The surface in question was a patch of helices and connecting loops on a bacterial DUF6596 domain-containing protein, where leucines and alanines lay among charged and polar side chains. The binder was a nanobody of 116 residues. Every structure and every verdict on binding here came from prediction, and none from measurement.

The target sequence, possibly a single domain of the protein: MLLTDARRAARTGPSGELVPMAEQDRSLWRAGDIAEGIDIITAALPRGEVGPYQLQAAIAALHDEAPDYASTDWPQITLLYERLLALADNPVVSLNHAVAVAMSRGPEEGLRLVDLVADRLRDDHRVAAVRAHLLEMLGDDTAARESYRTAAKQAKSLPQQRYLNARAARLD

The starting nanobody: EVQLVESGGGLVQAGGSLRLFCAASGFTVSGALMAWLRQAPGKRREWVALILSGGSTFYADSVKDRFTISRDNAKNTVSLQMNSLKPEDTAIYFCARLEEGDRELWGQGTQVTVSS

Folding the sequences together gives this model.
């Protein structure tokens, strides 16, 4: 999930630190937020530490081939992450896989996978941020708010902290 | 029943070319992640080429610029054009469909032997 995407900040207008895609309407869980989140998570993977660069490039291409976020091929992205994990067991790849599973098979399955990787990525704000988004998709606003606050405490940048706190406040 | 049947292998001199074919039945190749893998004697099976449902292609570094994966949706086939063959390309080549759970569905394979 992108927390500090300058493209979204530029699109939100004068009061627009809050991206419109944070709305609770299910249509606002648009591929745009998810694709931007996948781009940042994928881009953060160190080259050569996770597996063959070509599989990572193929995942990126599946995101780029989608003309809009709703047409992202999450089932194929999920299959590529499974292949990448088989080559190199890496908790960051496992977190990205959990997001793809959530988008292709539902947030409950994705959340179970996030929780399986959580202790391998202690204090990484991305774990709590992903958990928060999945809990919000499930309608558990209380748990989602708590997870957004946790992610904000773990985030290392002020824009990320502001975004995560704003997401938590919208669930009041 | 889902099946993949590879063909087109054989003996070729170094520097030569071969074209492998993969006939699919029980599913359409256009809706699947299709790949070529190979296994040389005493070595692990390795990924060679990948074609996405949208048509983008990806290659292992060892075959890049020499091999081309392509798809014929009308014939429901995937092919691998292999140029500038080297003795180290000698292997059994498998056409595969990537599946959930880190599995590949593949056929019996076709032998490619490159002589020096």
């Amino acid at each position: 999930m992108l927390l500090t995407d300058a493209r979204r900040a530029a699109r939100t207008g004068p009061s627009g630190e809050l991206v419109p895609m944070a709305e609770q309407d299910r249509s606002l869980w648009r591929a745009g937020d998810i694709a931007e989140g996948i781009d940042i998570i994928t881009a953060a993977l160190p080259r050569g530490e996770v597996g063959p660069y070509q599989l990572q490039a193929a995942i990126a291409a599946l995101h780029d081939e989608a003309p809009d976020y709703a047409s992202t091929d999450w089932p194929q992205i999920t299959l590529l992450y499974e292949r990448l994990l088989a080559l190199a067991d890496n908790p960051v790849v496992s977190l990205n896989h959990a997001v793809a599973v959530a988008m292709s098979r539902g947030p409950e399955e994705g959340l179970r996978l996030v929780d399986l990787v959580a202790d391998r990525l202690r204090d990484d704000h991305r774990v709590a941020a992903v958990r928060a988004h999945l809990l919000e998709m499930l309608g558990d606003d209380t748990a989602a708010r708590e997870s957004y606050r946790t992610a904000a405490k773990q985030a290392k940048s002020l824009p990320q902290q502001r975004y995560l706190n704003a997401r938590a406040a919208r669930l009041d | 029943e889902v099946q993949l049947v590879e063909s087109g292998g054989g003996l070729v001199q170094a520097g030569g070319s071969l074209r492998l074919f993969c006939a699919a039945s029980g599913f359409t190749v256009s809706g699947a992640l299709m790949a070529w893998l190979r296994q040389a004697p005493g070595k692990r099976r390795e990924w060679v080429a990948l074609i996405l449902s949208g048509g983008s292609t990806f290659y292992a570094d060892s075959v890049k610029d020499r091999f081309t994966i392509s798809r014929d949706n009308a014939k429901n086939t995937v092919s691998l054009q292999m140029n500038s063959l080297k003795p180290e390309d000698t292997a059994i080549y498998f056409c595969a469909r990537l599946e959930e759970g880190d599995r590949e569905l593949w056929g019996q394979g076709t032998q490619v032997t490159v002589s020096s």

Residues are numbered sequentially along each chain, without an antibody numbering scheme. Each step made one or two swaps in the running best, initially the starting nanobody, for which no binding pose could be modelled with confidence.

The first step was p.Gly101Ile in CDR3, where the glycine had no dependable contacts. Introducing it lowered predicted binding. The variant also lacked a reliable pose, leaving no contacts to explain the decline, and it was dropped.

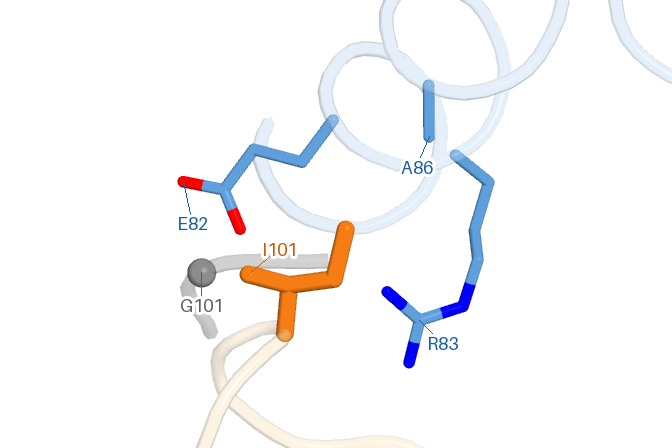
The p.Gly101Ile swap near target Glu82, Arg83 and Ala86, with the old side chain gray, the new one orange and target residues blue. The close-ups each come from a single predicted structure, whose polar contacts are dashed; only those that persist from model to model count as bonds in the text.

Next came p.Ser53Arg in CDR2, at a serine likewise without known partners. This swap seemed favorable to predicted binding and was kept. A credible pose emerged, with Arg53 resting against target Gln76 and hydrogen bonding to it through the binder's backbone. The longer side chain may have offered a foothold beyond serine's reach.

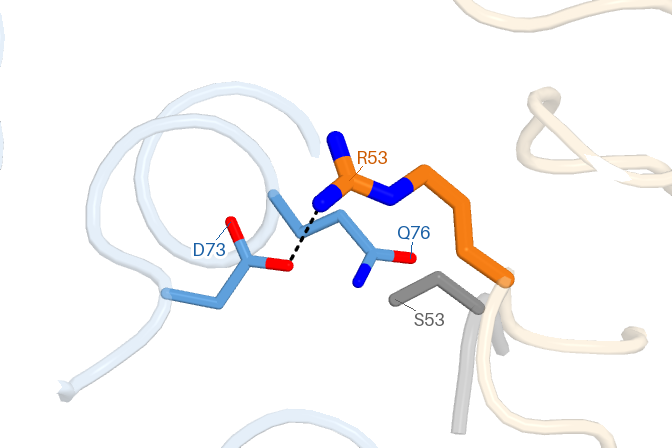
The p.Ser53Arg swap beside target Asp73 and Gln76.

The following step paired p.Arg53Ala with p.Phe58Gln. Arg53 had held target Gln76, while Phe58, also in CDR2, had covered target Gln54, Ala57, Ala58 and Ala61. The pair was a large downgrade to predicted binding and was discarded. The pose became uncertain. Losing either the arginine's reach or the ring's nonpolar face could have done this, and the two could not be separated.

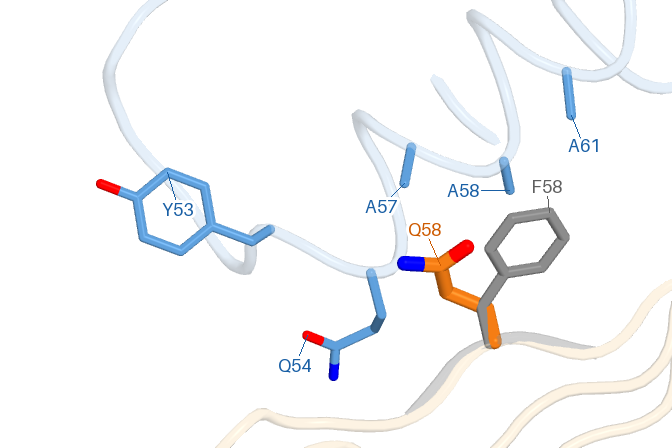
The p.Phe58Gln swap, overlaid on the earlier pose, with target Tyr53, Gln54, Ala57, Ala58 and Ala61.

Then p.Gly54Tyr replaced a CDR2 glycine that had no consistent target contact. For this variant, computed affinity declined sharply, and the running best stood. No trustworthy pose remained, perhaps because the loop, as then composed, could not accommodate the ring.

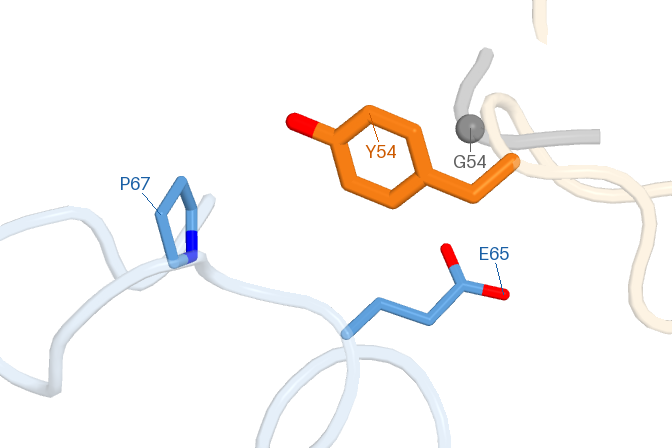
The p.Gly54Tyr swap near target Glu65 and Pro67.

In CDR3, p.Asp102Gly removed an aspartate that also had no lasting partner. Predicted binding strength seemed higher than for the running best, and Gly102 joined Arg53. The backbones of Gly102 and Gly101 now hydrogen bonded to target Arg83 and Glu82, respectively. Binder Leu33 gained contact with target Gln76 and binder Leu52 with target Ala58, while binder Trp47, Leu50 and Glu99 each gave up a contact. Glycine's flexibility probably let the loop bring its backbone to the helix.

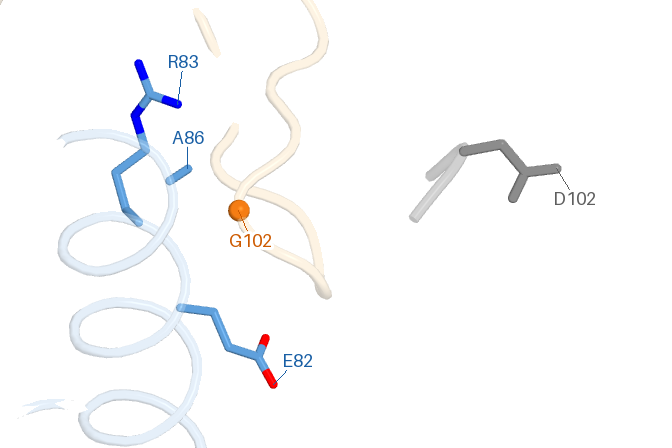
The p.Asp102Gly swap, with the old binder overlaid on the new pose, near target Glu82, Arg83 and Ala86.

On this new background p.Gly54Tyr was tried again, the glycine still making no regular contact. Introducing it greatly lowered predicted binding, so it was set aside. The tyrosine only grazed target Asp73 and Gln76, apparently adding bulk without finding a seat in this version of the loop.

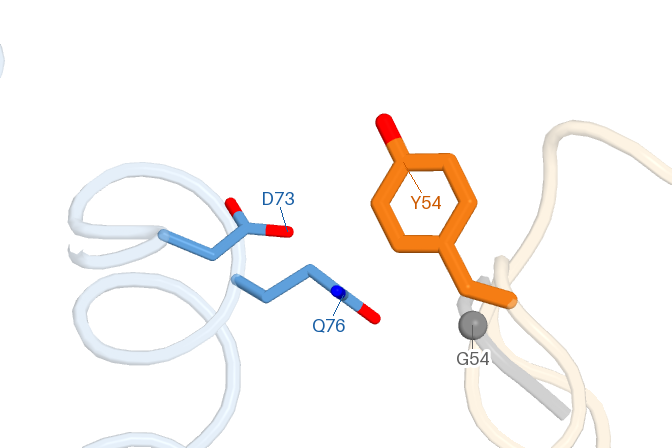
The p.Gly54Tyr swap beside target Asp73 and Gln76.

The swap p.Phe58Gly took away the ring lying over target Gln54, Ala57, Ala58 and Ala61. It seemed highly unfavorable to modelled binding, and Phe58 stayed. Glycine made no sustained contact. Binder Leu50 took over from Leu52 at target Ala58, and binder Trp47 lost its backbone hydrogen bond to target Gln54. Small alanines leave a flat, nonpolar stretch of helix, which a broad ring probably covers well.

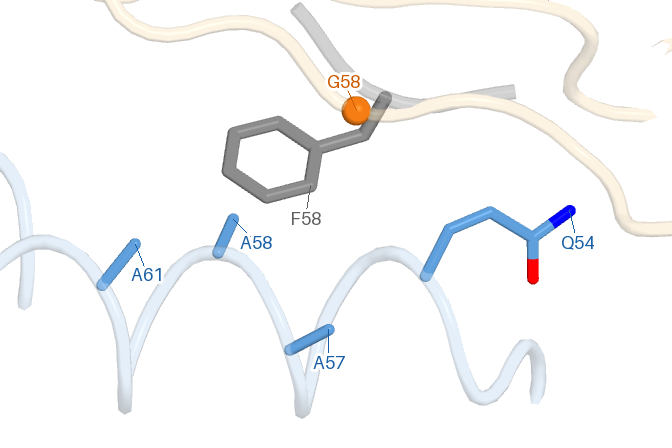
The p.Phe58Gly swap over target Gln54, Ala57, Ala58 and Ala61.

Two CDR3 swaps came together in p.Gly101Lys and p.Glu104Tyr. Gly101 had bonded to target Glu82 through its backbone, and Glu104 had lain against target Arg83 in a salt bridge. This was a downgrade to predicted binding and was not kept. Lys101 preserved the backbone bond, and Tyr104 touched Arg83 without the charge pairing. Binder Asp61 gained a hydrogen bond to target Gln54, but binder Trp47 lost its hold on target Gln54, Leu55 and Arg83. The missing salt bridge was a plausible cause, though neither swap was isolated.

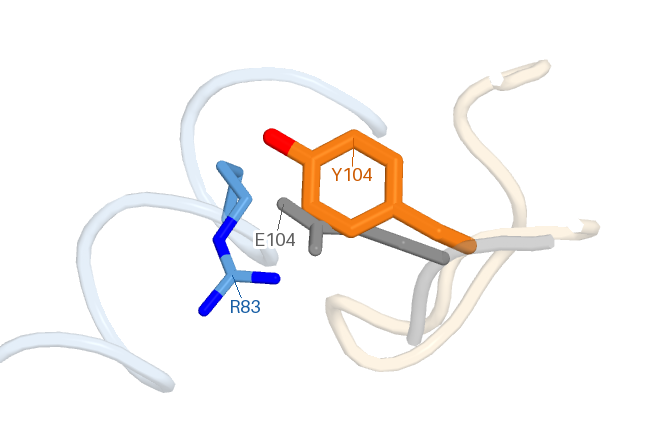
The p.Glu104Tyr swap beside target Arg83.

Back in CDR2, p.Leu52Met altered a leucine nestled against target Ala58 and Leu62. Computed affinity declined, and the leucine was retained. Methionine touched the same residues, so the contacts did not explain the loss. A more flexible, unbranched chain may simply have fitted less snugly.

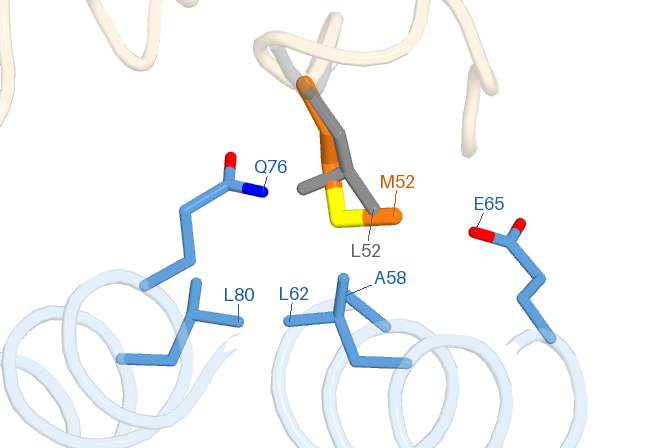
The p.Leu52Met swap among target Ala58, Leu62, Glu65, Gln76 and Leu80.

The same exchange in CDR1, p.Leu33Met, involved a leucine set against target Gln76, Leu79 and Leu80. Predicted binding strength seemed level with the running best, which stayed unchanged. Methionine kept all those partners, although binder Leu98 lost touch with target Arg83. This spot appeared to accept either nonpolar chain.

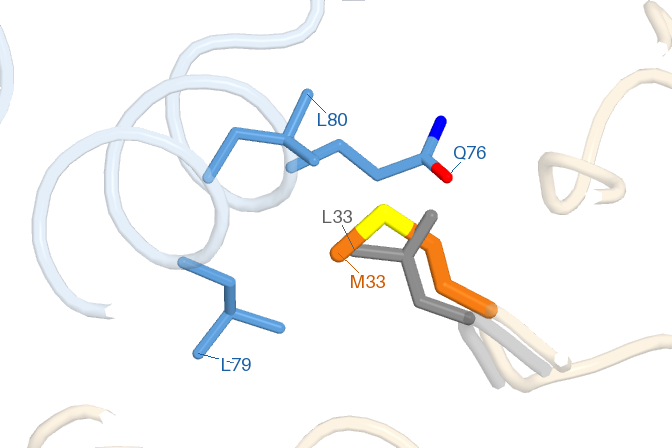
The p.Leu33Met swap against target Gln76, Leu79 and Leu80.

With p.Leu50Lys, the step turned to a CDR2 leucine that only brushed target Gln54, Leu55, Ala58 and Leu80. Introducing the lysine lowered predicted binding severely, and it was rejected. The complex could no longer be placed reliably. Even a lightly contacting residue can be enclosed, and burying a charge in these largely nonpolar surroundings was probably costly.

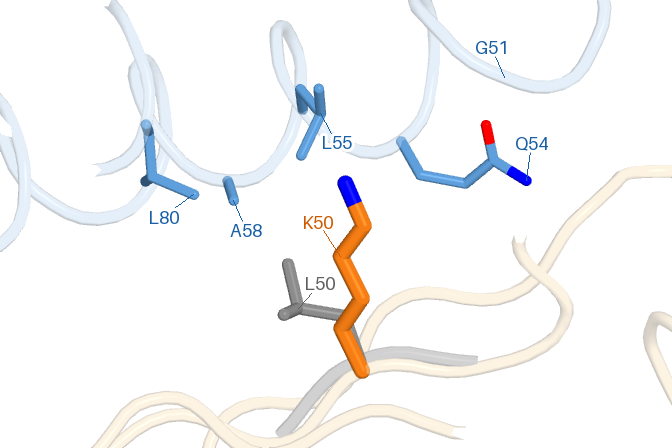
The p.Leu50Lys swap, overlaid on the earlier pose, with target Gly51, Gln54, Leu55, Ala58 and Leu80.

The next step combined p.Leu52Ile with p.Gly54Tyr. Leu52 had touched target Ala58 and Leu62, and Gly54 had remained unengaged. Together they seemed favorable to predicted binding, and both were carried forward. Ile52 sat against target Ala61 and Leu62, while Tyr54 lay across target Leu62, Glu65 and Ala66 and hydrogen bonded to the backbone of target Ser71. Binder Arg53 shifted its side chain from target Gln76 to Asp73, binder Ala32 gained a backbone bond to Gln76, and binder Trp47 lost contacts with target Gln54 and Leu55.

Tyrosine alone had fared badly on this very background, so isoleucine, which branches closer to the backbone, may have repositioned the loop enough to seat the ring. Whether Ile52 would have helped alone was not tested.

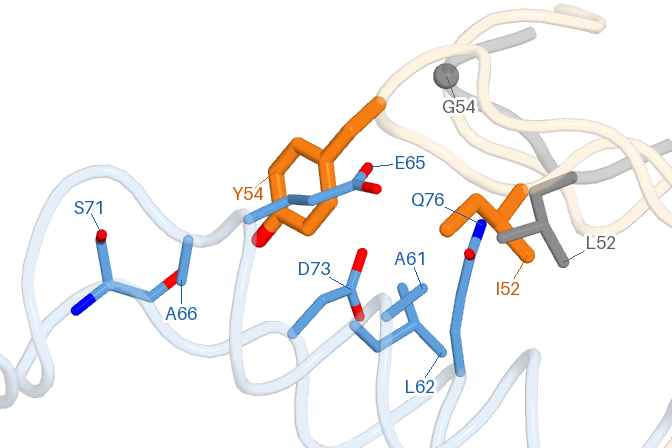
The p.Leu52Ile and p.Gly54Tyr swaps among target Ala61, Leu62, Glu65, Ala66, Ser71, Asp73 and Gln76.

In CDR3, p.Leu98Pro replaced a leucine that leaned on target Leu80. It was an upgrade to predicted binding and entered the running best. Proline itself scarcely reached target Leu79. Binder Gly102 gained a backbone bond to target Glu82, and binder Gly31 replaced Ala32 in bonding to target Gln76, while the bond from Tyr54 to target Ser71 and the contact of Glu100 with target Leu79 disappeared. Any benefit was probably indirect, with proline restricting the loop to a useful shape.

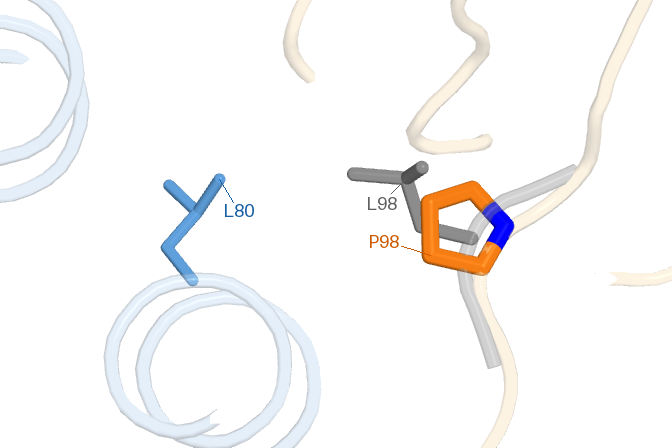
The p.Leu98Pro swap near target Leu80.

Further along the loop, p.Gly101Pro changed the glycine whose backbone bonded to target Glu82. Computed affinity declined steeply, and Gly101 stayed. No convincing pose survived. Proline lacks the backbone NH needed to donate a hydrogen bond to a carboxylate, and it may also have blocked a bend that glycine allowed.

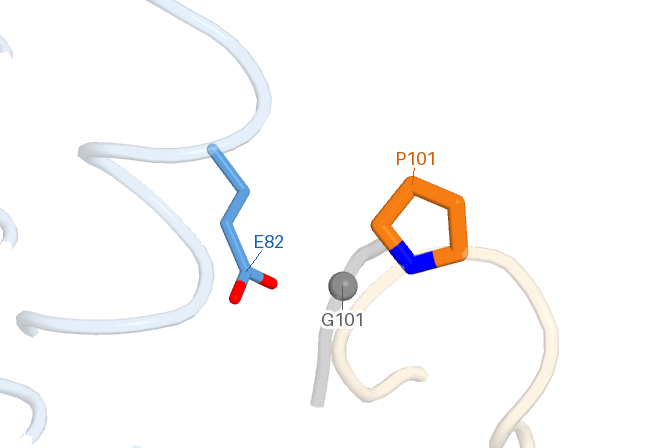
The p.Gly101Pro swap beside target Glu82.

The swap p.Glu104Gln neutralized a glutamate that by then only skimmed target Arg83. Predicted binding strength seemed far lower than for the running best, so the charge was kept. Gln104 rested on Arg83, and binder Gly102 gained a backbone bond to it, but framework Arg44 lost its salt bridge to target Glu49, and framework Glu46 left that residue too. Attraction between Glu104 and Arg83 may have steadied the whole pose, though the local contacts did not account for so large a loss.

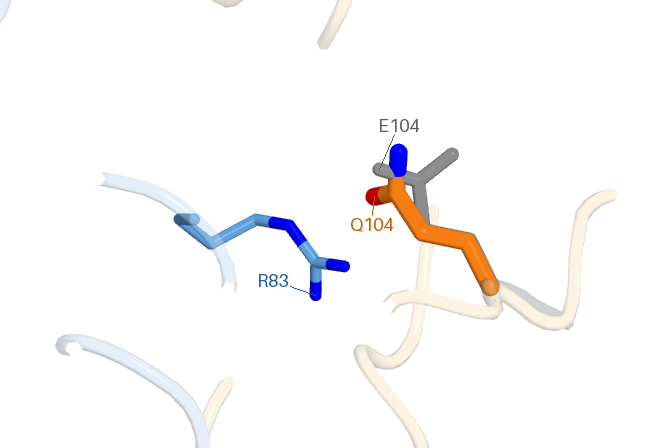
The p.Glu104Gln swap beside target Arg83.

Another step joined p.Gly31Glu in CDR1 with p.Glu104Tyr. Gly31 had made a backbone bond to target Gln76, and Glu104 had lightly touched target Arg83. Introducing both lowered predicted binding, and neither was kept. Glu31 retained the backbone bond. Tyr104 lay against Arg83 and hydrogen bonded to it, as did the backbones of binder Glu99 and Arg103, and Tyr54 regained its bond to target Ser71. Yet the framework contacts with target Glu49 vanished again. The result fitted a preference for negative charge at binder position 104, although Glu31 may have contributed.

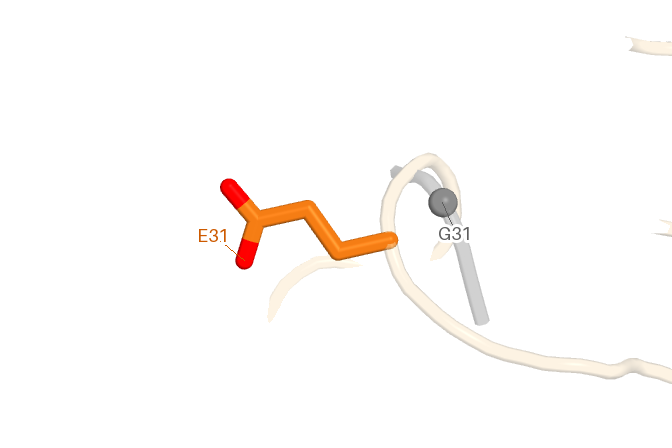
The p.Gly31Glu swap, with no target residue near enough to be drawn.

The swap p.Tyr54Asn shrank the ring that spanned target Leu62, Glu65, Ala66 and Pro67. It seemed strongly unfavorable to modelled binding, and Tyr54 remained. Asparagine touched and hydrogen bonded to Glu65 alone. The pose shifted, parting binder Leu33 from target Leu79 and binder Arg44 from target Glu49. A polar bond apparently could not replace the coverage of a ring once it was seated.

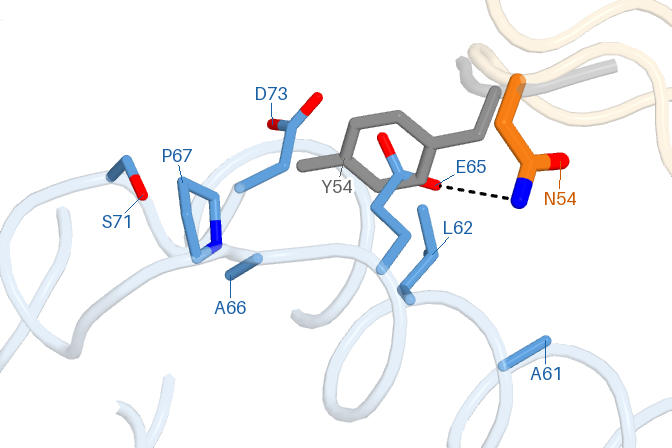
The p.Tyr54Asn swap among target Ala61, Leu62, Glu65, Ala66, Pro67, Ser71 and Asp73.

In CDR1, p.Leu33Lys put a charge where leucine met target Gln76, Leu79 and Leu80. This was a major downgrade to predicted binding and was discarded. The pose was no longer dependable. Since methionine had been tolerated, the likely problem was the charged tip against the target's leucines, more than the unbranched chain.

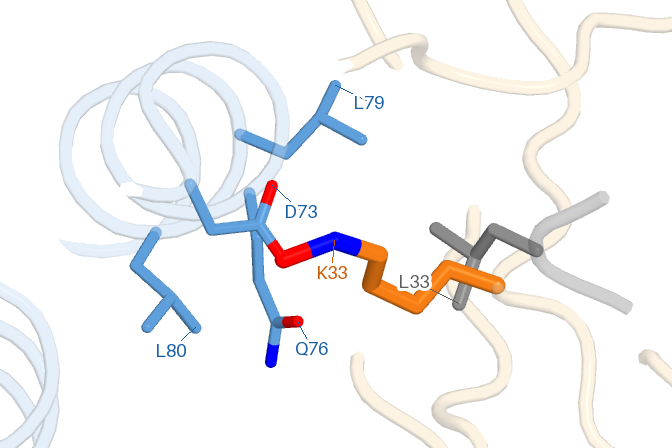
The p.Leu33Lys swap near target Asp73, Gln76, Leu79 and Leu80.

The best design overall carried p.Leu52Ile, p.Ser53Arg, p.Gly54Tyr, p.Leu98Pro and p.Asp102Gly. It had a confidently modelled interface and was predicted to bind far better than the start.

Its sequence: EVQLVESGGGLVQAGGSLRLFCAASGFTVSGALMAWLRQAPGKRREWVALIIRYGSTFYADSVKDRFTISRDNAKNTVSLQMNSLKPEDTAIYFCARPEEGGRELWGQGTQVTVSS

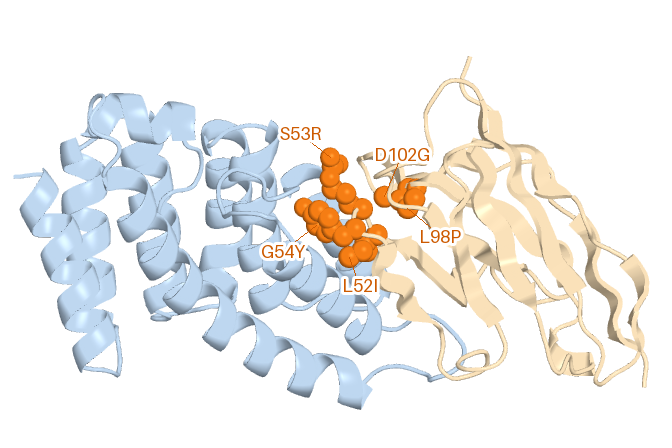
The whole final complex, with the target pale blue, the binder pale orange and side chains that differ from the start as orange spheres.

On this target, the predictions favored nonpolar cover for the helices. That meant leucine or methionine at binder position 33 against target Leu79 and Leu80, and Phe58 over target Ala57 and Ala58. It also meant Ile52 and Tyr54 as a pair, covering target Ala61, Leu62, Glu65, Ala66 and Pro67. In CDR3 they favored Pro98 followed by glycines at 101 and 102, whose backbones bonded to target Glu82.

Around this core, the favored design matched charges. Binder Arg53 paired with target Asp73, binder Glu100 with target Arg105, and framework Arg44 with target Glu49, while binder Glu104 kept a negative charge near target Arg83. Framework Trp47 lay against target Val50, Leu55 and Arg83, although it was never varied, and neither were Arg44 and Glu100.

The predictions disfavored lysine at binder positions 33 and 50, proline at 101, loss of the charge at 104, removal of the ring at 58, and tyrosine at 54 without isoleucine at 52 or asparagine in that tyrosine's place.